Client: Which surface of the large ribosomal subunit protein eL22 from Sar does this antibody Fv cover?

Target: MGKQTVFKKGGKTQKKIALKYTINCKLPIEDNVIVLNDFENFLKQRIKVDGKAGNLGSSVTVSKDSQSVVVQSSIPFSKRYLKYLSKKYLKKQELKEYLRVVATGKNNYELRYFNIQNDEAAE

Starting Fv: VH: EVHLQQSGPELVKPGASVKMSCKTSGYTFRYHAIHWMKQSHGKSLEWIGGIDPYDGETTYNQKFKVRATLTVGRSSSTAYMDLRSLTSEDSAVYYCVRELKPLGFALDVWGAGTTVTVSS VL: DIVLTQSPGSLTVSLGQRATISCRASESLLYKGINYLHWYQQKPGQSPKLLIYRASRLQFGIPARFNGSGSGTDFALTINPVEADDVATYFCQQSLNYPLTFGGGTKLEIK

This is the structural model for those sequences.
């Protein structure tokens, strides 16, 4: 879930939502395991706005930056929802057993390979 | 651009040893195993062994276990094969190859090969 | 050891025709829904190049005229249409068990 301020009626003050999430895909791109444009398009098609997928409008933007996908939102959009969709992408690509979506900062994810020793329990 | 740069050709006498290198670039070395293959002229490929660069763990083809040693230099992203007690039957091209687990352990990038000639 | 038997040993076709290369494994290569069988092309004087992985998946940068099929013990590589650039030896290889093993190769020539 993205950050959201409680809305108050009667003298209305709304806090503007400006969310930006980044998914670093350096490792699988370098290995030609995924294509960044394909992942970008997957997210554009699967992100739901007002319960509908396939139409982001002006509220959500999905873009690429070098080796990352960037998701920006002016509406509530949780970091966890982005993780869920990224895991769906990995499953579609039959990569779920090899790559995991790891939080690397407040607004950042990275696609990492499982470590042989103890990475099988990745969230 | 994943690249495996192999060391140059070797001409040696029977009974000698050779140590050949495979310098990798364009990817993160510790994530993917390196395998070594032998190809005698006009023949198929024969697996010698593999090494996991993460911890140096090795697996060998029984045919080569006594004579081959695989190592890695992690800081240099380089794999090595030391082949000992050479005979004329060891004259071949030797390849290093990257293994990619997401492709079902396919061998997706090959070095150009190191030619070893064993002559009396 | 898993033995891979390729047929034919050599194959001569005309430009624009279909070529089919067979690979038979001494035991099933299917494990948990995945076939651990791969195809490589080796042109004269060059190292092998991965064409097809997991029996039927096209490797990055490989033309769609290469097609892999089969499951379990019986696999095929089909080239359609054959082009002059396809003169090479083709190998199947299994990654299910150690030692890793290769087929004996199939030499493709253009008449």
């Amino acid at each position: 879930m993205g950050k959201q301020t409680v809305f108050k009626k009667g003298g209305k003050t709304q806090k503007k939502i400006a969310l930006k999430y980044t998914i670093n895909c350096k490792l699988p791109i370098e290995d030609n395991v995924i294509v960044l444009n394909d992942f970008e398009n997957f997210l554009k098609q699967r992100i739901k706005v007002d319960g509908k997928a396939g139409n982001l409008g002006s509220s959500v933007t999905v873009s690429k930056d070098s080796q990352s996908v960037v998701v920006q939102s002016s509406i509530p959009f949780s970091k966890r929802y982005l993780k869920y969709l990224s895991k769906k992408y990995l499953k579609k690509q039959e990569l779920k057993e090899y790559l995991r979506v790891v939080a690397t900062g407040k607004n950042n994810y990275e696609l990492r390979y499982f470590n042989i020793q103890n990475d099988e329990a990745a969230e | 651009e994943v690249h495996l740069q192999q060391s140059g050709p070797e001409l040696v006498k029977p009974g000698a040893s050779v140590k050949m290198s495979c310098k990798t670039s364009g990817y993160t070395f510790r994530y993917h195993a390196i395998h070594w293959m032998k190809q005698s002229h006009g023949k198929s490929l024969e697996w010698i062994g593999g090494i996991d660069p993460y911890d140096g763990e090795t697996t060998y083809n029984q045919k080569f276990k006594v004579r081959a040693t695989l190592t890695v230099g992690r800081s240099s992203s380089t794999a090595y094969m030391d082949l000992r007690s050479l005979t004329s039957e060891d004259s071949a091209v030797y390849y290093c190859v990257r293994e990619l687990k997401p492709l079902g352990f396919a061998l997706d990038v090959w070095g150009a090969g190191t030619t070893v000639t064993v002559s009396s | 050891d898993i033995v891979l038997t390729q047929s034919p040993g050599s194959l001569t076709v005309s430009l624009g025709q279909r070529a089919t290369i067979s690979c038979r494994a001494s035991e099933s290569l299917l494990y948990k829904g995945i076939n651990y069988l791969h195809w490589y092309q080796q042109k004269p004087g060059q190292s092998p190049k991965l064409l097809i992985y997991r029996a039927s998946r096209l490797q990055f940068g490989i033309p769609a005229r290469f097609n892999g099929s089969g499951s379990g013990t019986d696999f095929a590589l089909t080239i359609n249409p054959v082009e002059a650039d396809d003169v090479a030896t083709y190998f199947c290889q299994q990654s299910l068990n150690y030692p890793l093993t290769f087929g004996g190769g199939t030499k493709l020539e253009i008449k």

Consultant: It covers part of a helix, nearby loops and the end of a strand. Numbering is sequential along each chain; HC marks the heavy chain, LC the light, and unmarked residues are the target's. HC loops contact L27, D31, V33, Y98, Y113 and N115, while LC R54 and R57 form salt bridges with E94. All structures and binding effects here are computed, not measured.

Client: What does HC F105→N do?

Consultant: It is expected to help, and joins the parent sequence. Neither side chain holds a steady target contact at this CDR-H3 position, so contacts leave the gain unexplained.

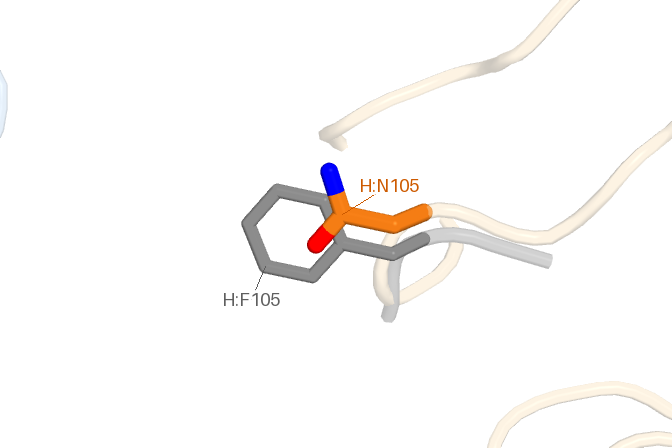
HC F105→N, with old side chain gray and new orange; target residues, blue in close-ups, are too distant to appear. Here and below, any dashes link polar atoms that lie close in one sampled model; a bond that most other predictions lack is treated as absent in the text.

Client: And LC I34→F, in CDR-L1?

Consultant: This mutant is inferior by the score. Isoleucine grazes Y98, whereas phenylalanine lies against E94, perhaps crowding an acid already engaged by two arginines.

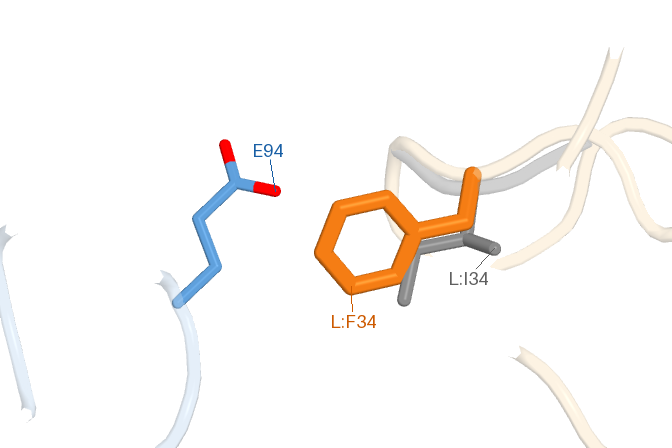
LC I34→F beside E94, with the old binder laid onto the new pose.

Client: What about HC Y31→F, in CDR-H1?

Consultant: It is expected to hurt badly. Tyrosine rests on L27 and Y113, but the mutant cannot be placed reliably. The hydroxyl seems to matter, though those packing contacts don't show why.

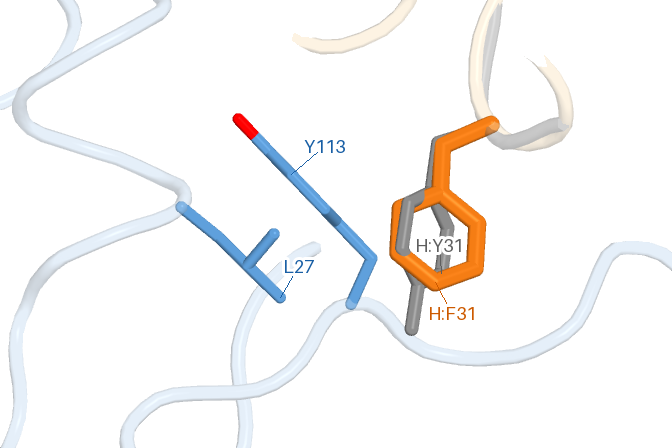
HC Y31→F laid onto the earlier pose, with L27 and Y113.

Client: How does HC E99→K fare?

Consultant: The mutant is expected to be a stronger binder and becomes the parent sequence. This CDR-H3 glutamate has no steady partner; lysine makes a salt bridge with D119 and hydrogen-bonds to the E120 backbone. Positive charge probably suits the target's acidic tail. The pose also shifts: HC D52 bonds to the N118 backbone and LC Y98 meets E120, while HC L100 loosens from D31.

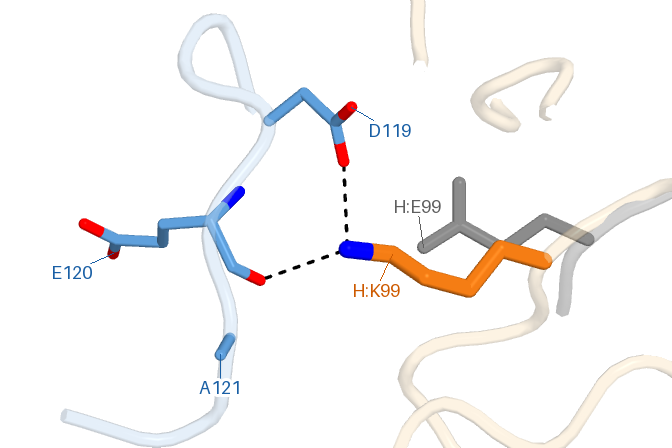
HC E99→K with D119, E120 and A121.

Client: What if HC P102→F, in the same loop?

Consultant: That is far inferior by the score. Phenylalanine keeps proline's contacts with V33 and Y98 and adds L95 and Y113, but HC R98 stops packing on D31 and HC D52 loses its N118 bond. Proline's compact, rigid ring may preserve the loop's shape.

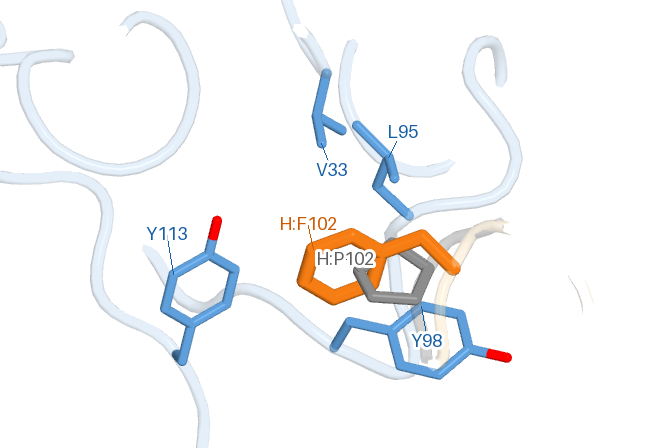
HC P102→F among V33, L95, Y98 and Y113.

Client: And LC Y98→L, in CDR-L3?

Consultant: The score is essentially unchanged, so tyrosine stays. It lies along D119 to A121, hydrogen-bonding to D119 and the A121 backbone. Leucine holds none of this, and the HC D52 bond to N118 goes too. New packing of LC L96 on A122 may compensate.

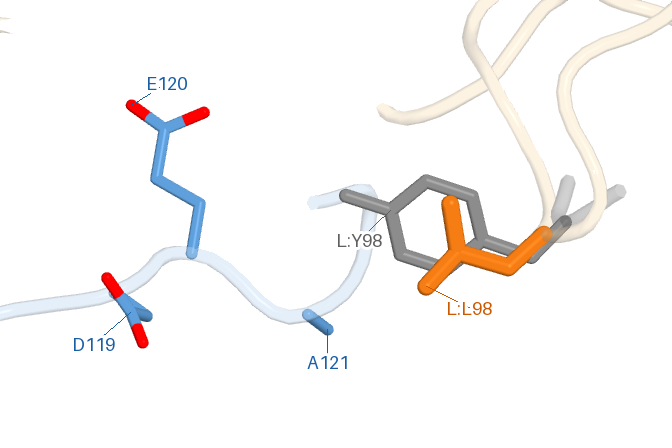
LC Y98→L with D119, E120 and A121.

Client: What happens with HC L100→F?

Consultant: A weaker binder is expected. This CDR-H3 leucine only brushes D31 and V33; phenylalanine presses on both and on Y113. HC D52 gains I116 but loses its N118 bond, and HC H32 and R98 stop packing on D31. The ring plausibly displaces useful neighbours.

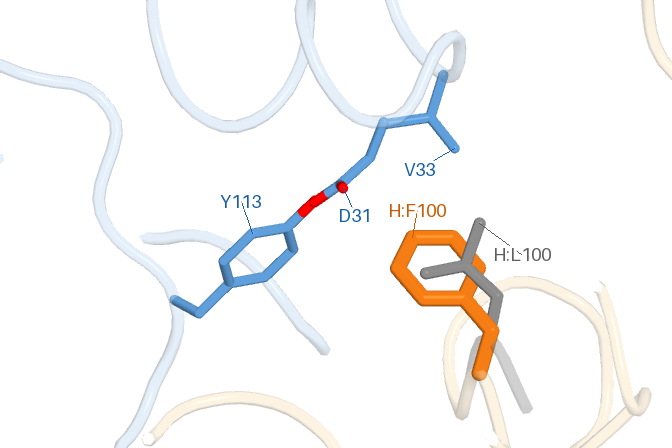
HC L100→F with D31, V33 and Y113.

Client: How about LC R57→K, in CDR-L2?

Consultant: It is expected to make little difference, and arginine remains. Both form the salt bridge with E94, suggesting that the charge matters more than its carrier.

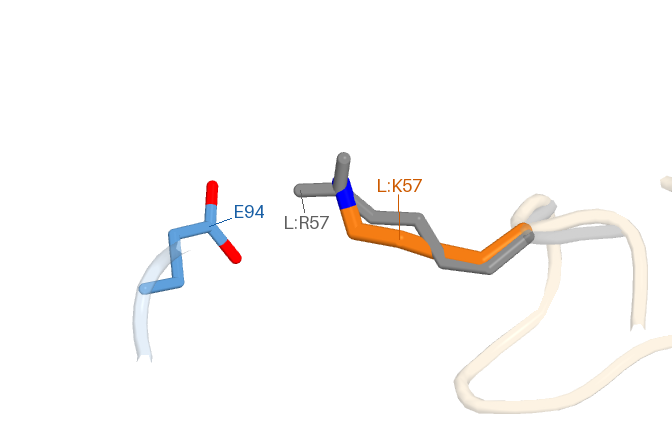
LC R57→K beside E94.

Client: And nearby, LC F60→Y?

Consultant: The two are about level by the score, so phenylalanine stays. Either ring sits against N32, and the added hydroxyl finds no new partner.

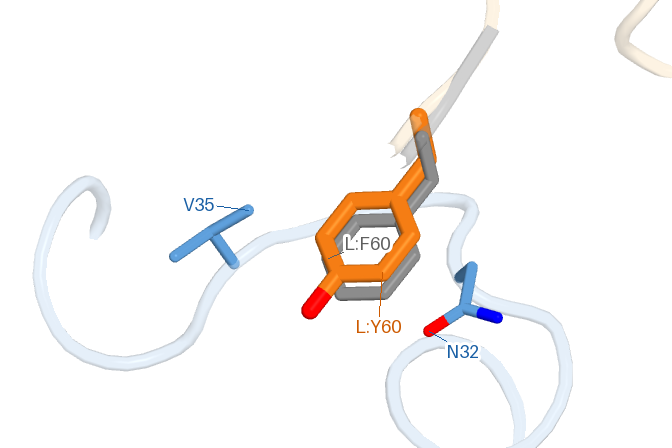
LC F60→Y with N32 and V35.

Client: What does HC L100→G do?

Consultant: Expect it to hurt severely. Leucine's light contact with D31 and V33 gives way to a complex with no dependable pose. Glycine removes the side chain and may make CDR-H3 too flexible.

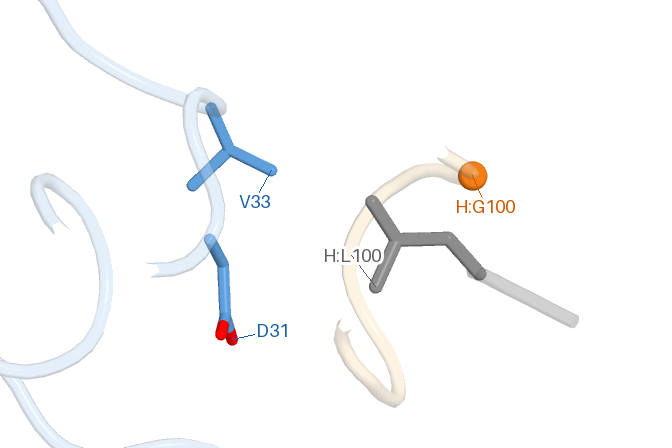
HC L100→G with D31 and V33.

Client: And HC L100→V?

Consultant: Valine is inferior by the score. It grazes V33 and no longer reaches D31. Taken with phenylalanine and glycine, this suggests that leucine's size and shape fit the space best.

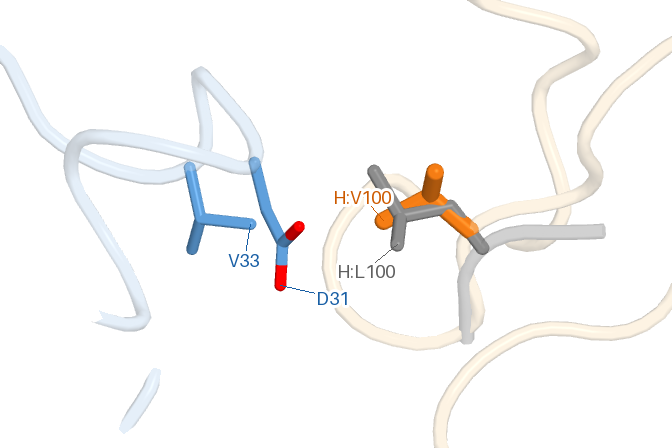
HC L100→V with D31 and V33.

Client: What about HC T28→H, in CDR-H1?

Consultant: This mutant is expected to be a much weaker binder. Threonine skims L27 and E30 on the helix; with histidine, the pose becomes uncertain. There may be too little room for the ring.

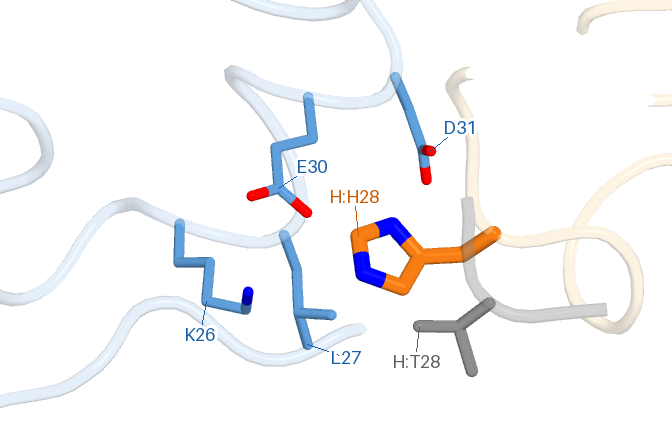
HC T28→H near K26, L27, E30 and D31.

Client: How does HC D52→F fare, in CDR-H2?

Consultant: It comes out about even by the score and is not kept. Aspartate touches Q117 and bonds to the N118 backbone. Phenylalanine lies along Q117, N118 and D119, and HC Y31 gains I116, so broader packing may offset the lost bond.

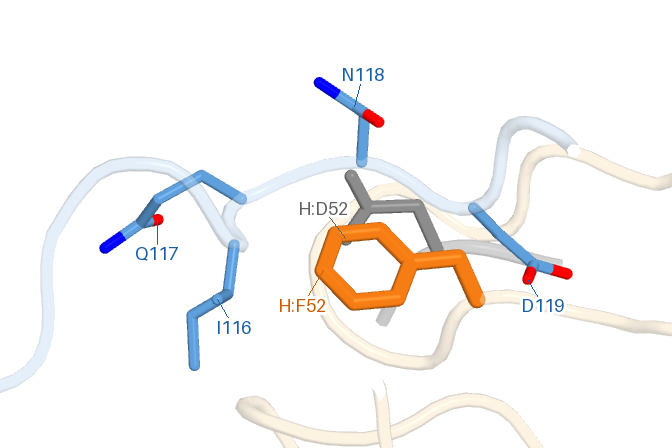
HC D52→F with I116, Q117, N118 and D119.

Client: And HC K101→F, in CDR-H3?

Consultant: By the score, it is greatly inferior. Both side chains lie against Y98 and I116. HC L100 gains packing on D31 and HC P102 on Y113, while HC D52 loses its N118 bond. Packing apparently cannot replace lysine's charge or flexibility near the acidic tail.

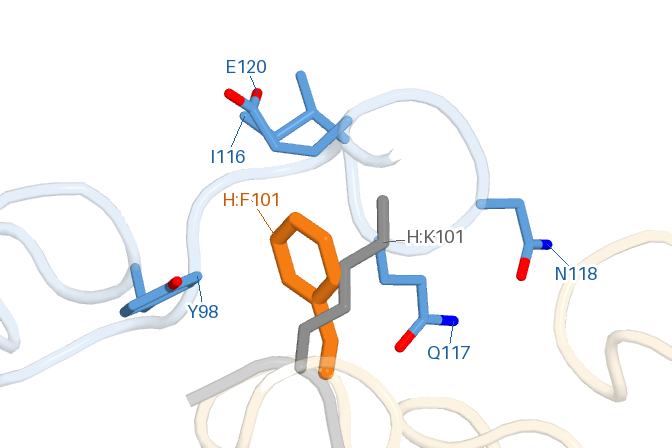
HC K101→F with Y98, I116, N118 and E120.

Client: What of HC E57→I, in CDR-H2?

Consultant: No real change is expected, and glutamate stays. It only skirts Q117 and N118, and isoleucine makes no lasting contact, so the position seems peripheral.

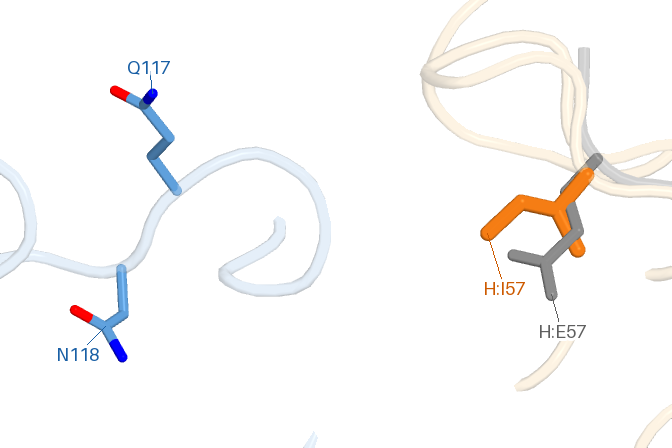
HC E57→I near Q117 and N118.

Client: And HC K101→D?

Consultant: This substitution is expected to hurt greatly. Aspartate keeps Y98 but loses I116, and the pose shifts. HC L100 settles on V33, while HC D52 loses its N118 bond and LC Y98 leaves E120. Since phenylalanine also fares poorly, lysine's long, positive side chain is probably what this site needs.

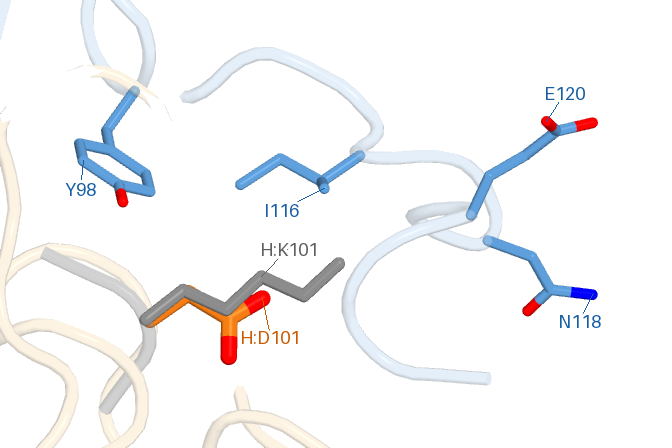
HC K101→D with Y98, I116, N118 and E120.

Client: What does HC D52→S do?

Consultant: It is superior by the score and enters the parent sequence. Serine hydrogen-bonds to the Q117 backbone, where aspartate bonds to that of N118. HC Y31 gains I116 and Q117, and HC H32 gains I116. Phenylalanine removes the charge without benefit, so serine's small size and hydroxyl probably help the tail settle against CDR-H1.

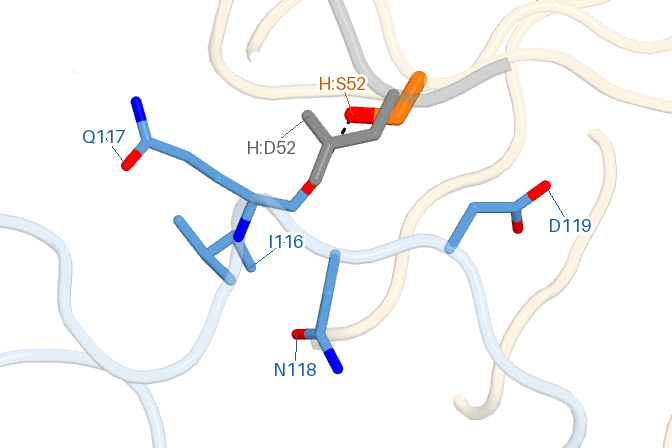
HC D52→S with I116, Q117, N118 and D119.

Client: Which design is best overall?

Consultant: The one carrying HC F105→N + E99→K + D52→S. It is expected to be a much stronger binder than the starting Fv, and its interface is modelled with confidence.

Final Fv: VH: EVHLQQSGPELVKPGASVKMSCKTSGYTFRYHAIHWMKQSHGKSLEWIGGISPYDGETTYNQKFKVRATLTVGRSSSTAYMDLRSLTSEDSAVYYCVRKLKPLGNALDVWGAGTTVTVSS VL: DIVLTQSPGSLTVSLGQRATISCRASESLLYKGINYLHWYQQKPGQSPKLLIYRASRLQFGIPARFNGSGSGTDFALTINPVEADDVATYFCQQSLNYPLTFGGGTKLEIK

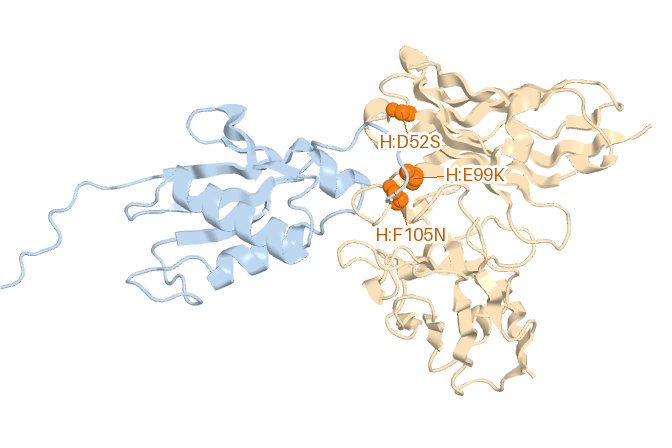
The final complex, target pale blue and binder pale orange, with side chains that differ from the start as orange spheres.

Client: So what does this target want from a binder?

Consultant: The predictions favor positive and polar side chains along its acidic tail. In the final model, HC K99 pairs with D119, HC K101 hydrogen-bonds to N115 and N118, and HC S52 and N105 bond to the backbone of Q117 and E120. Positive partners also meet D31, through HC R98, and E94, through LC R54 and R57, with lysine serving equally at LC 57.

Around L27, V33, Y98 and Y113, they favor a precise fit: tyrosine at HC 31, leucine at HC 100, proline at HC 102 and a small threonine at HC 28. LC 60, LC 98 and HC 57 tolerate the substitutions tried. They argue against shrinking HC 100, placing an acid at HC 99 or 101, and putting aromatic rings at HC 28, HC 100 to 102 or LC 34, even when those rings add contacts.